Side-chain swaps in a minibinder against a clostridial aspartate kinase

A helix lying beside the edge of a beta strand poses a mixed chemical problem. Its nonpolar side chains offer surface to bury, while backbone groups and nearby charges need new partners if they are to give up water. This is the site that a 92-residue minibinder faces on aspartate kinase from Clostridia.

Target sequence, possibly one domain of the enzyme: MKIIESISVSEDITLFSLSDFPADISFVAGIFDKIAETGIDVDMISQFLPNGSHSGLSFTVSDDDFGGVLETATQLRAVNRKIKISVSSGNCKISISGADMKGRPGVAARVFKAAADAGSDIRMINTSETDISLLVVKADVDATVAAIKKEFE

Starting binder sequence: ESELLKLLKKLGNFDNAVKVLVKAIMKKYDISQKEAKLKLLDNFGIEVIDKTVDENLADVSDVDDEEADEVLKYMKDPKEAAEALMEFAKNN

Folding the sequences together gives this model.
């Protein structure tokens, strides 16, 4: 546990995913401009690199912002009917923190293996030098947290 | 331009428009709030991956029955509702 100083869980998280839009950085910038206009606090962001004709973008917000996300999605679809949009609510973010993770290879791999062995449906991953965040379905939270704790005993 | 779009504009904002449309769909098809939400979202082309979308998106408990009945006069199906809502959102 010294590598991992804390594990925390945030509940009530909506995952918003867009795909099949043009690989165009101005389009992505426009999406986040709309999100900013609504005052929605975005937490996790993940973007697939454009390869060929398609881009993907995922981000998380509080379930309380589900209506604003739907409004944004509806505006995007009104302008570009080819965009595929997926929404999942009621997810949980598992945040794993520790200053000693910095410069220590293999910590993320151990976390991911523990979650995989627990059968976790990991929807999104964000990492920094001292933090690993996993977005999972609510049903997987307890098993995932338990597996990570056991791995770093 | 459509009568439905004019009604949605009178509702003032997107969240209220969604609530009223969900309730109108519930009344028209005699279905649950959750089922009505899914019908509306499907007609947007928005895939709901987790069927636990029973959150606060469209809590219709405070929707005026008269507003829902007025929308019912002009709403032919969930596709028309979704199209009107998309046009509303585009312009607001």
């Amino acid at each position: 546990m010294k590598i991992i100083e804390s594990i925390s869980v945030s509940e009530d998280i909506t995952l918003f995913s867009l795909s099949d839009f043009p690989a165009d950085i101005s389009f992505v910038a426009g999406i986040f401009d709309k999100i900013a206009e609504t005052g929605i606090d975005v937490d996790m962001i993940s973007q697939f690199l454009p390869n060929g004709s398609h881009s993907g973008l995922s981000f998380t917000v509080s379930d309380d912002d589900f209506g604003g996300v739907l409004e944004t999605a509806t505006q995007l679809r009104a302008v570009n009917r080819k965009i595929k949009i997926s929404v999942s609510s009621g997810n949980c973010k598992i945040s794993i923190s520790g200053a000693d993770m910095k410069g220590r290879p293999g910590v993320a791999a151990r976390v991911f293996k523990a979650a995989a062995d627990a059968g976790s449906d990991i929807r999104m991953i964000n990492t920094s030098e001292t933090d690993i965040s996993l977005l999972v379905v609510k049903a997987d939270v307890d098993a995932t947290v338990a597996a990570i704790k056991k791995e770093f005993e | 331009e459509s009568e439905l779009l004019k009604l949605l504009k009178k509702l003032g904002n997107f969240d209220n428009a969604v609530k009223v449309l969900v309730k109108a769909i519930m009344k028209k098809y005699d279905i649950s709030q959750k089922e009505a939400k899914l019908k509306l979202l499907d007609n947007f082309g928005i895939e709901v991956i987790d069927k636990t979308v029973d959150e606060n998106l469209a809590d219709v408990s405070d929707v005026d029955d008269e507003e829902a009945d007025e929308v019912l006069k002009y709403m032919k199906d969930p596709k028309e509702a979704a199209e009107a809502l998309m046009e509303f959102a585009k312009n607001n």

Every structure and outcome here reflects a computer prediction of the interface, not a laboratory measurement.

At the start, binder residues F14, L41, F44 and L57 gather around L70 on the target helix. A binder loop runs along the target strand, its E47 and I49 forming backbone hydrogen bonds there. From the binder's fifth helix, E83, M86, A89 and K90 meet the target between T74 and R81. Each swap changes one binder residue in the best design so far and is judged against that design.

The swap I49->G is computed to be unfavorable. Isoleucine rests against target S86 and pairs its backbone with target V87, whereas the glycine design cannot be placed reliably. Glycine can form the same backbone bonds, so lost packing or a floppier loop is the likely cause.

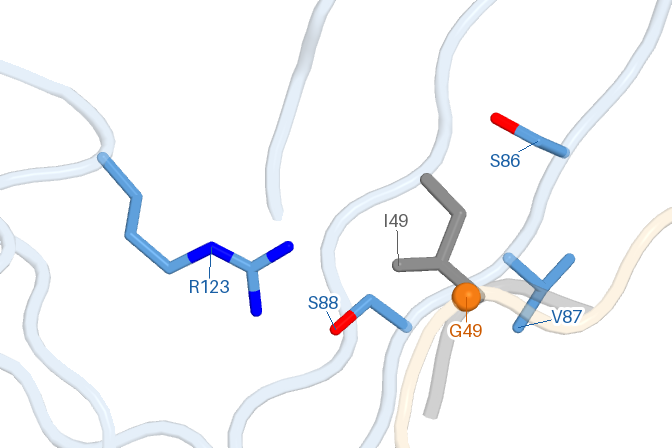
I49->G near target S86, V87, S88 and R123, with the old side chain in gray, the new one in orange and target residues in blue. Each close-up shows one of several predicted models, with close polar atoms joined by dashes; the text goes by what most predictions agree on, which may be fewer bonds.

D15->N, in the second helix, is expected to make little difference. Aspartate only grazes target G67, while asparagine lies against it and hydrogen bonds to its backbone. Contacts also appear between binder G45 and target R77 and between binder E47 and target S86, yet they bring no clear gain, and D15 stays.

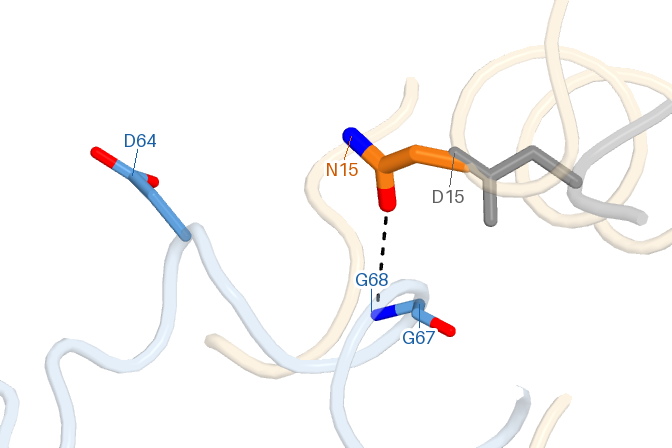
D15->N beside target D64, G67 and G68.

In the loop, T52->I is expected to hurt. Threonine has only a glancing contact with target S89, and isoleucine leaves the binder's position uncertain. So light a contact explains little, though a larger, wholly nonpolar group may suit this spot poorly.

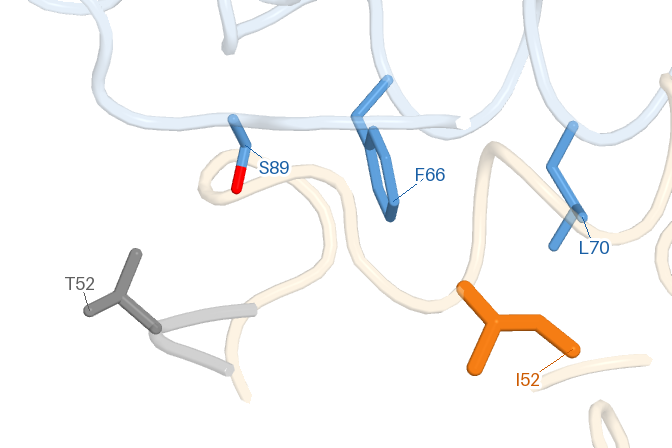
T52->I laid onto the earlier design's pose, with target F66, L70 and S89.

The design with F44->K is computed to be unfavorable. From the third helix, phenylalanine covers target L70 and T74 while its backbone hydrogen bonds to target R77. No dependable complex emerges with lysine, perhaps because it brings a positive charge close to both a leucine and an arginine.

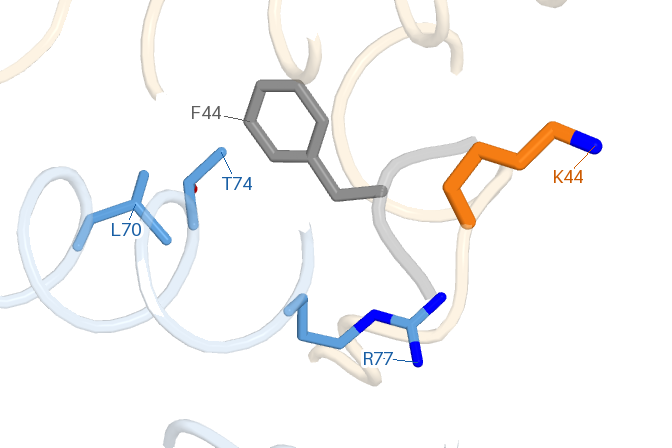
F44->K with target L70, T74 and R77.

A89->T is expected to hurt the interface. This fifth-helix alanine sits against target T74, with a hydrogen bond from its backbone to target Q75. The threonine design finds no convincing placement, which suggests there is little room for a branched side chain.

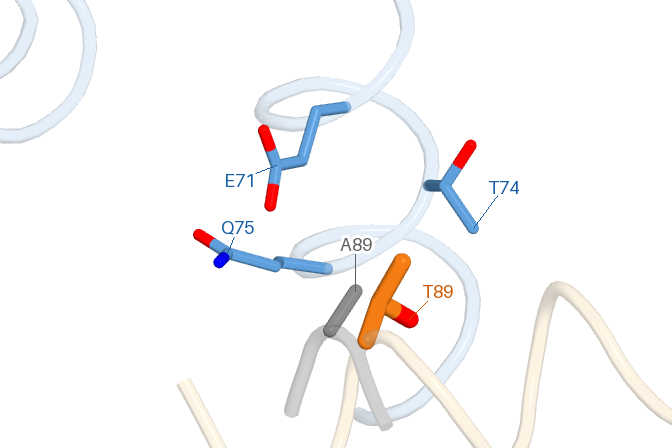
A89->T facing target E71, T74 and Q75.

The loop swap G45->I is computed to be unfavorable. Glycine brushes target R77 and I85, and with isoleucine the arrangement of the complex becomes doubtful. Glycine can adopt backbone angles that strain other residues, and the turn out of the third helix may depend on that.

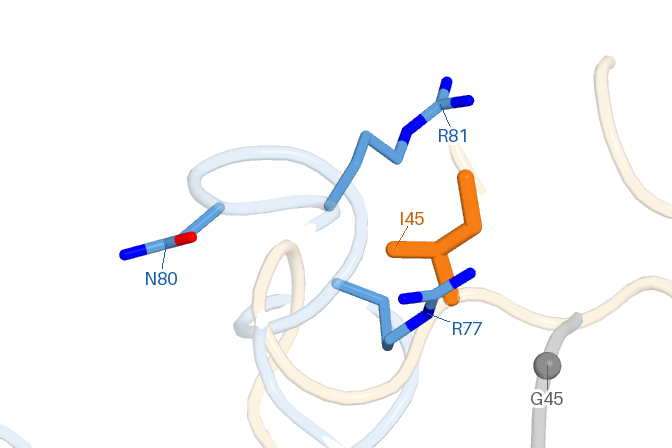
G45->I overlaid on the earlier design's pose, near target R77, N80 and R81.

L57->F is expected to help, and this design becomes the best so far. Leucine contacts target F66 and L70; phenylalanine keeps both and also reaches G67. A glycine leaves a shallow hollow on a helix, which a flat ring may fill well. Elsewhere, binder E47 and I49 gain packing against target S86 and S88, respectively, and binder T52 pairs its backbone with target S89. Binder F44 loses touch with target L70, and E47 gives up its hydrogen bond to S86.

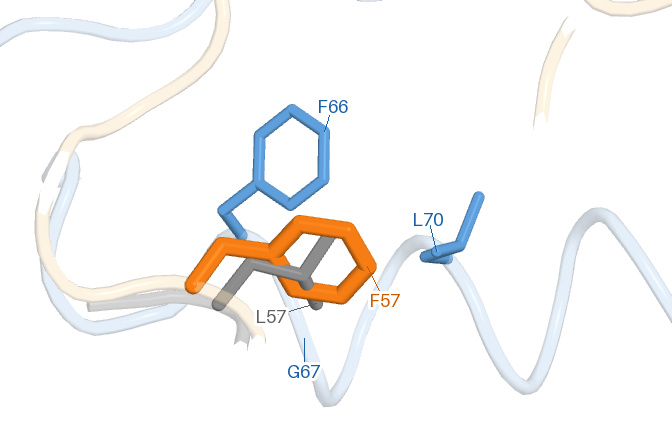
L57->F against target F66, G67 and L70.

With F57 in place, I46->H is computed to be unfavorable. Isoleucine leans on target I85, and histidine touches both I85 and L70. The wider reach probably fails to repay the cost of putting polar ring nitrogens between hydrocarbon side chains.

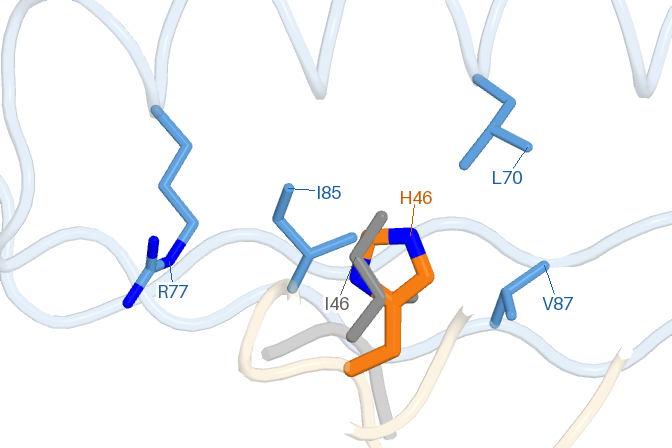
I46->H among target L70, R77, I85 and V87.

D54->P is computed to be strongly favorable and is carried forward with F57. Aspartate lies against target D63 and F66, putting two negative charges close together. Proline keeps both contacts and adds target S89. Binder N56 gains a hydrogen bond to target D64, although the backbone pairing of T52 with S89 is lost. Relief of repulsion and a stiffer loop are both plausible causes, and this swap cannot separate them.

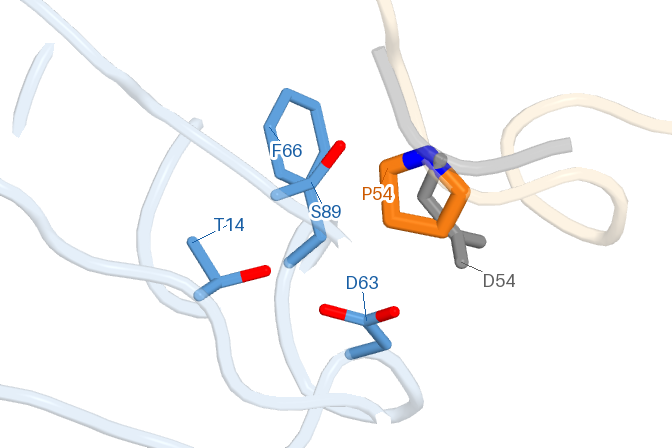
D54->P with target T14, D63, F66 and S89.

F14->S is expected to hurt badly. The ring spans target L70, E71 and T74, while serine reaches only E71, with which it forms a hydrogen bond. Binder A89 also loses its hold on target T74 and Q75. An exposed hydrogen bond competes with water and seems a poor trade for broad nonpolar cover.

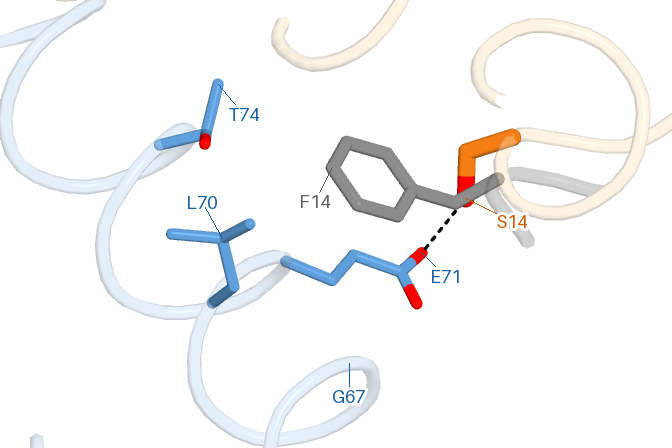
F14->S across from target G67, L70, E71 and T74.

The swap F44->Y is computed to be roughly neutral and is not kept. In the best design so far, phenylalanine again touches target L70 as well as T74. Tyrosine preserves this packing and the backbone bond to target R77, and adds a hydrogen bond to T74 that may merely replace one to water.

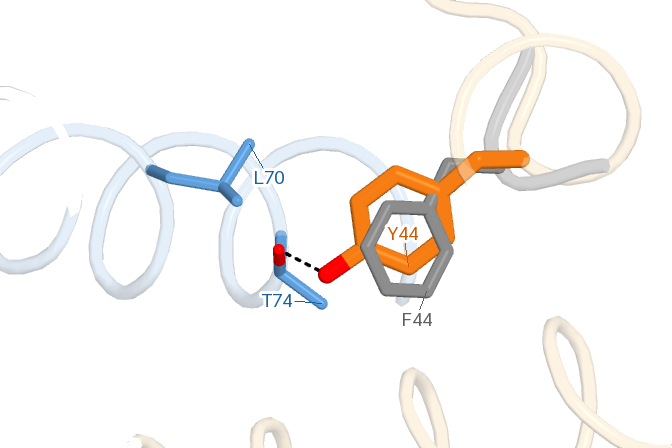
F44->Y beside target L70 and T74.

In the third helix, L41->D is computed to be highly unfavorable. Leucine meets target L70, but the aspartate design has no trustworthy bound arrangement. Stripping water from a carboxylate to press it against a nonpolar patch is a likely penalty.

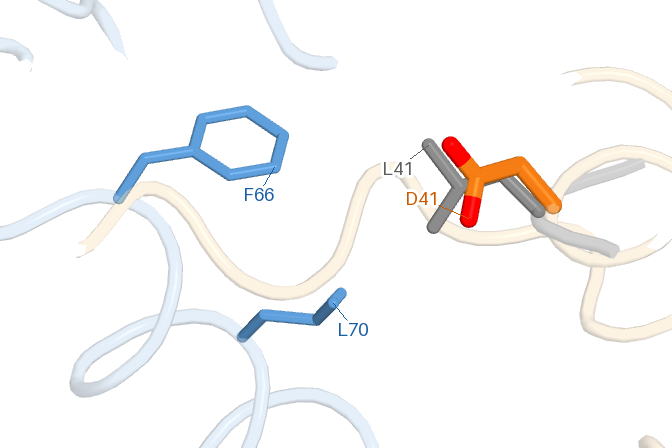
L41->D superimposed on the earlier design's pose, with target F66 and L70.

T52->N is expected neither to help nor to hurt, so threonine remains. Its backbone hydrogen bonds to target S89, while asparagine bonds to the backbone of that serine. Together with the isoleucine result, this hints that a modest polar side chain suits the position.

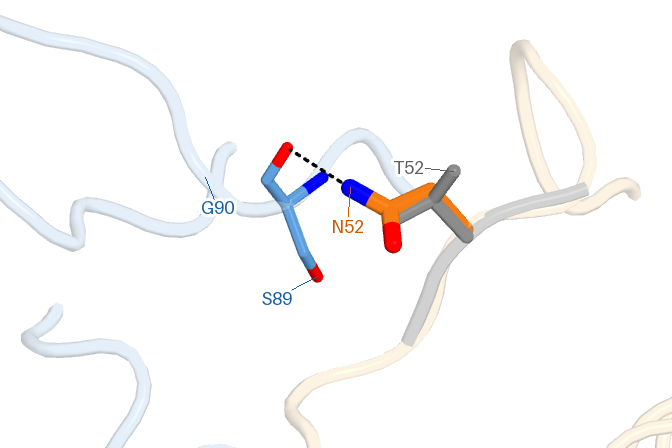
T52->N near target S89 and G90.

The design carrying D50->V is computed to be very unfavorable. Aspartate forms a salt bridge with target R123, which valine scarcely reaches. Binder I49 also slips off target V87 and S88, and binder F14 off target T74, despite a new hydrogen bond from binder T52 to target S89. The charge pair appears to help seat the loop.

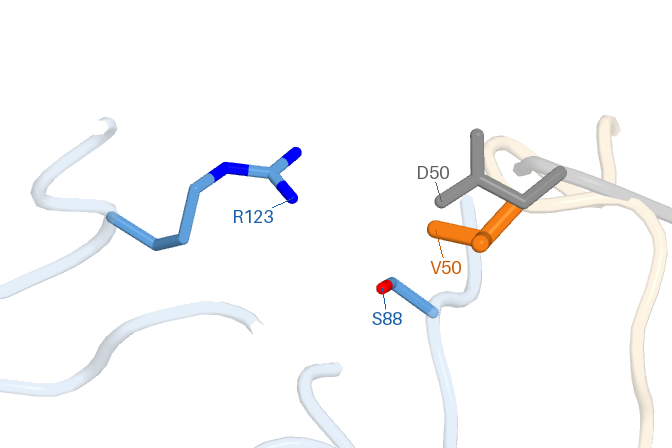
D50->V with target S88 and R123.

F44->L is expected to help, and it joins F57 and P54 in the best design so far. Leucine retains the backbone hydrogen bond to target R77 but gives up the ring's contacts with target L70 and T74. Meanwhile, binder T52 settles against target S89 and bonds to its backbone. The local contacts do not explain the gain; a smaller nonpolar residue may let the adjoining loop sit better.

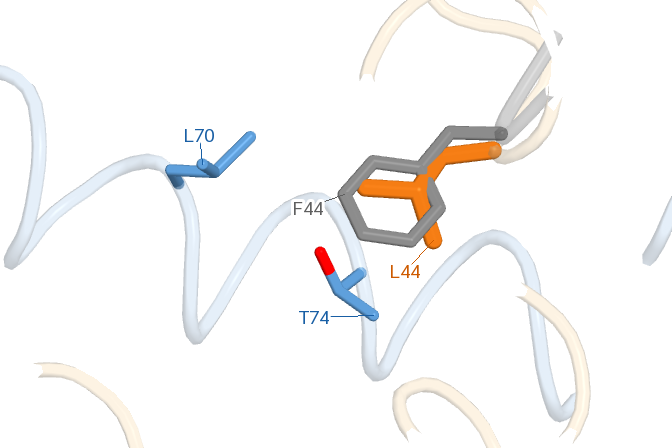
F44->L next to target L70 and T74.

The charge reversal E47->K is computed to be about neutral, and glutamate stays. Both residues lie against target S86 and pair their backbones with target I85 and V87. This position seems to work mainly through its main chain.

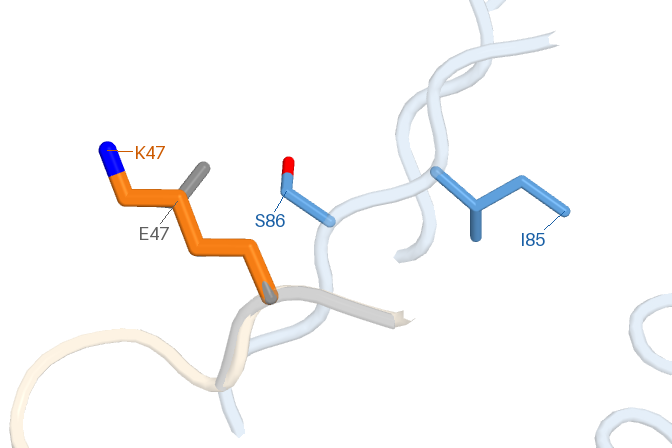
E47->K alongside target I85 and S86.

The best design overall carries L57->F + D54->P + F44->L. It is computed to be far more favorable than the start, and its interface is predicted with confidence.

Final binder sequence: ESELLKLLKKLGNFDNAVKVLVKAIMKKYDISQKEAKLKLLDNLGIEVIDKTVPENFADVSDVDDEEADEVLKYMKDPKEAAEALMEFAKNN

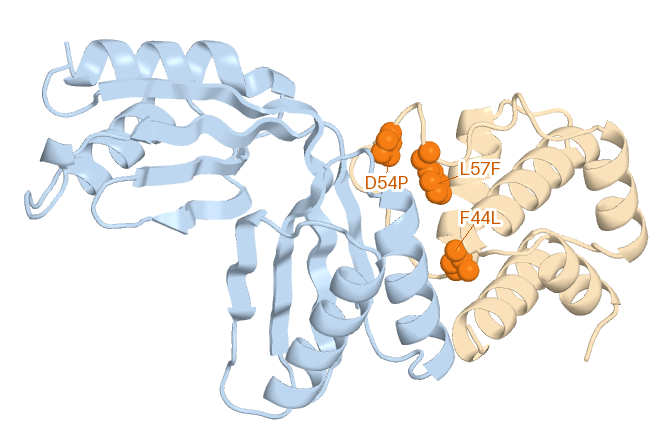
The whole final complex, with the target in pale blue, the binder in pale orange and side chains that differ from the start as orange spheres.

On the target helix, the predictions favor nonpolar cover from F66 to T74, supplied by aromatic rings at binder positions 14 and 57 and leucine at 41. At binder position 44 they prefer leucine to either ring tried and disfavor lysine. Small residues look preferable at binder G45 and A89.

Along the target strand, they favor backbone pairing through binder positions 47 and 49, with isoleucines at 46 and 49, either charge at 47 and a modest polar residue at 52. Binder position 50 is best left acidic opposite target R123, while position 54, beside target D63, does better with proline than with an acid. The changes to avoid are those that put charge or polarity into the nonpolar patch, strip away broad packing, crowd the small positions or break the salt bridge to R123.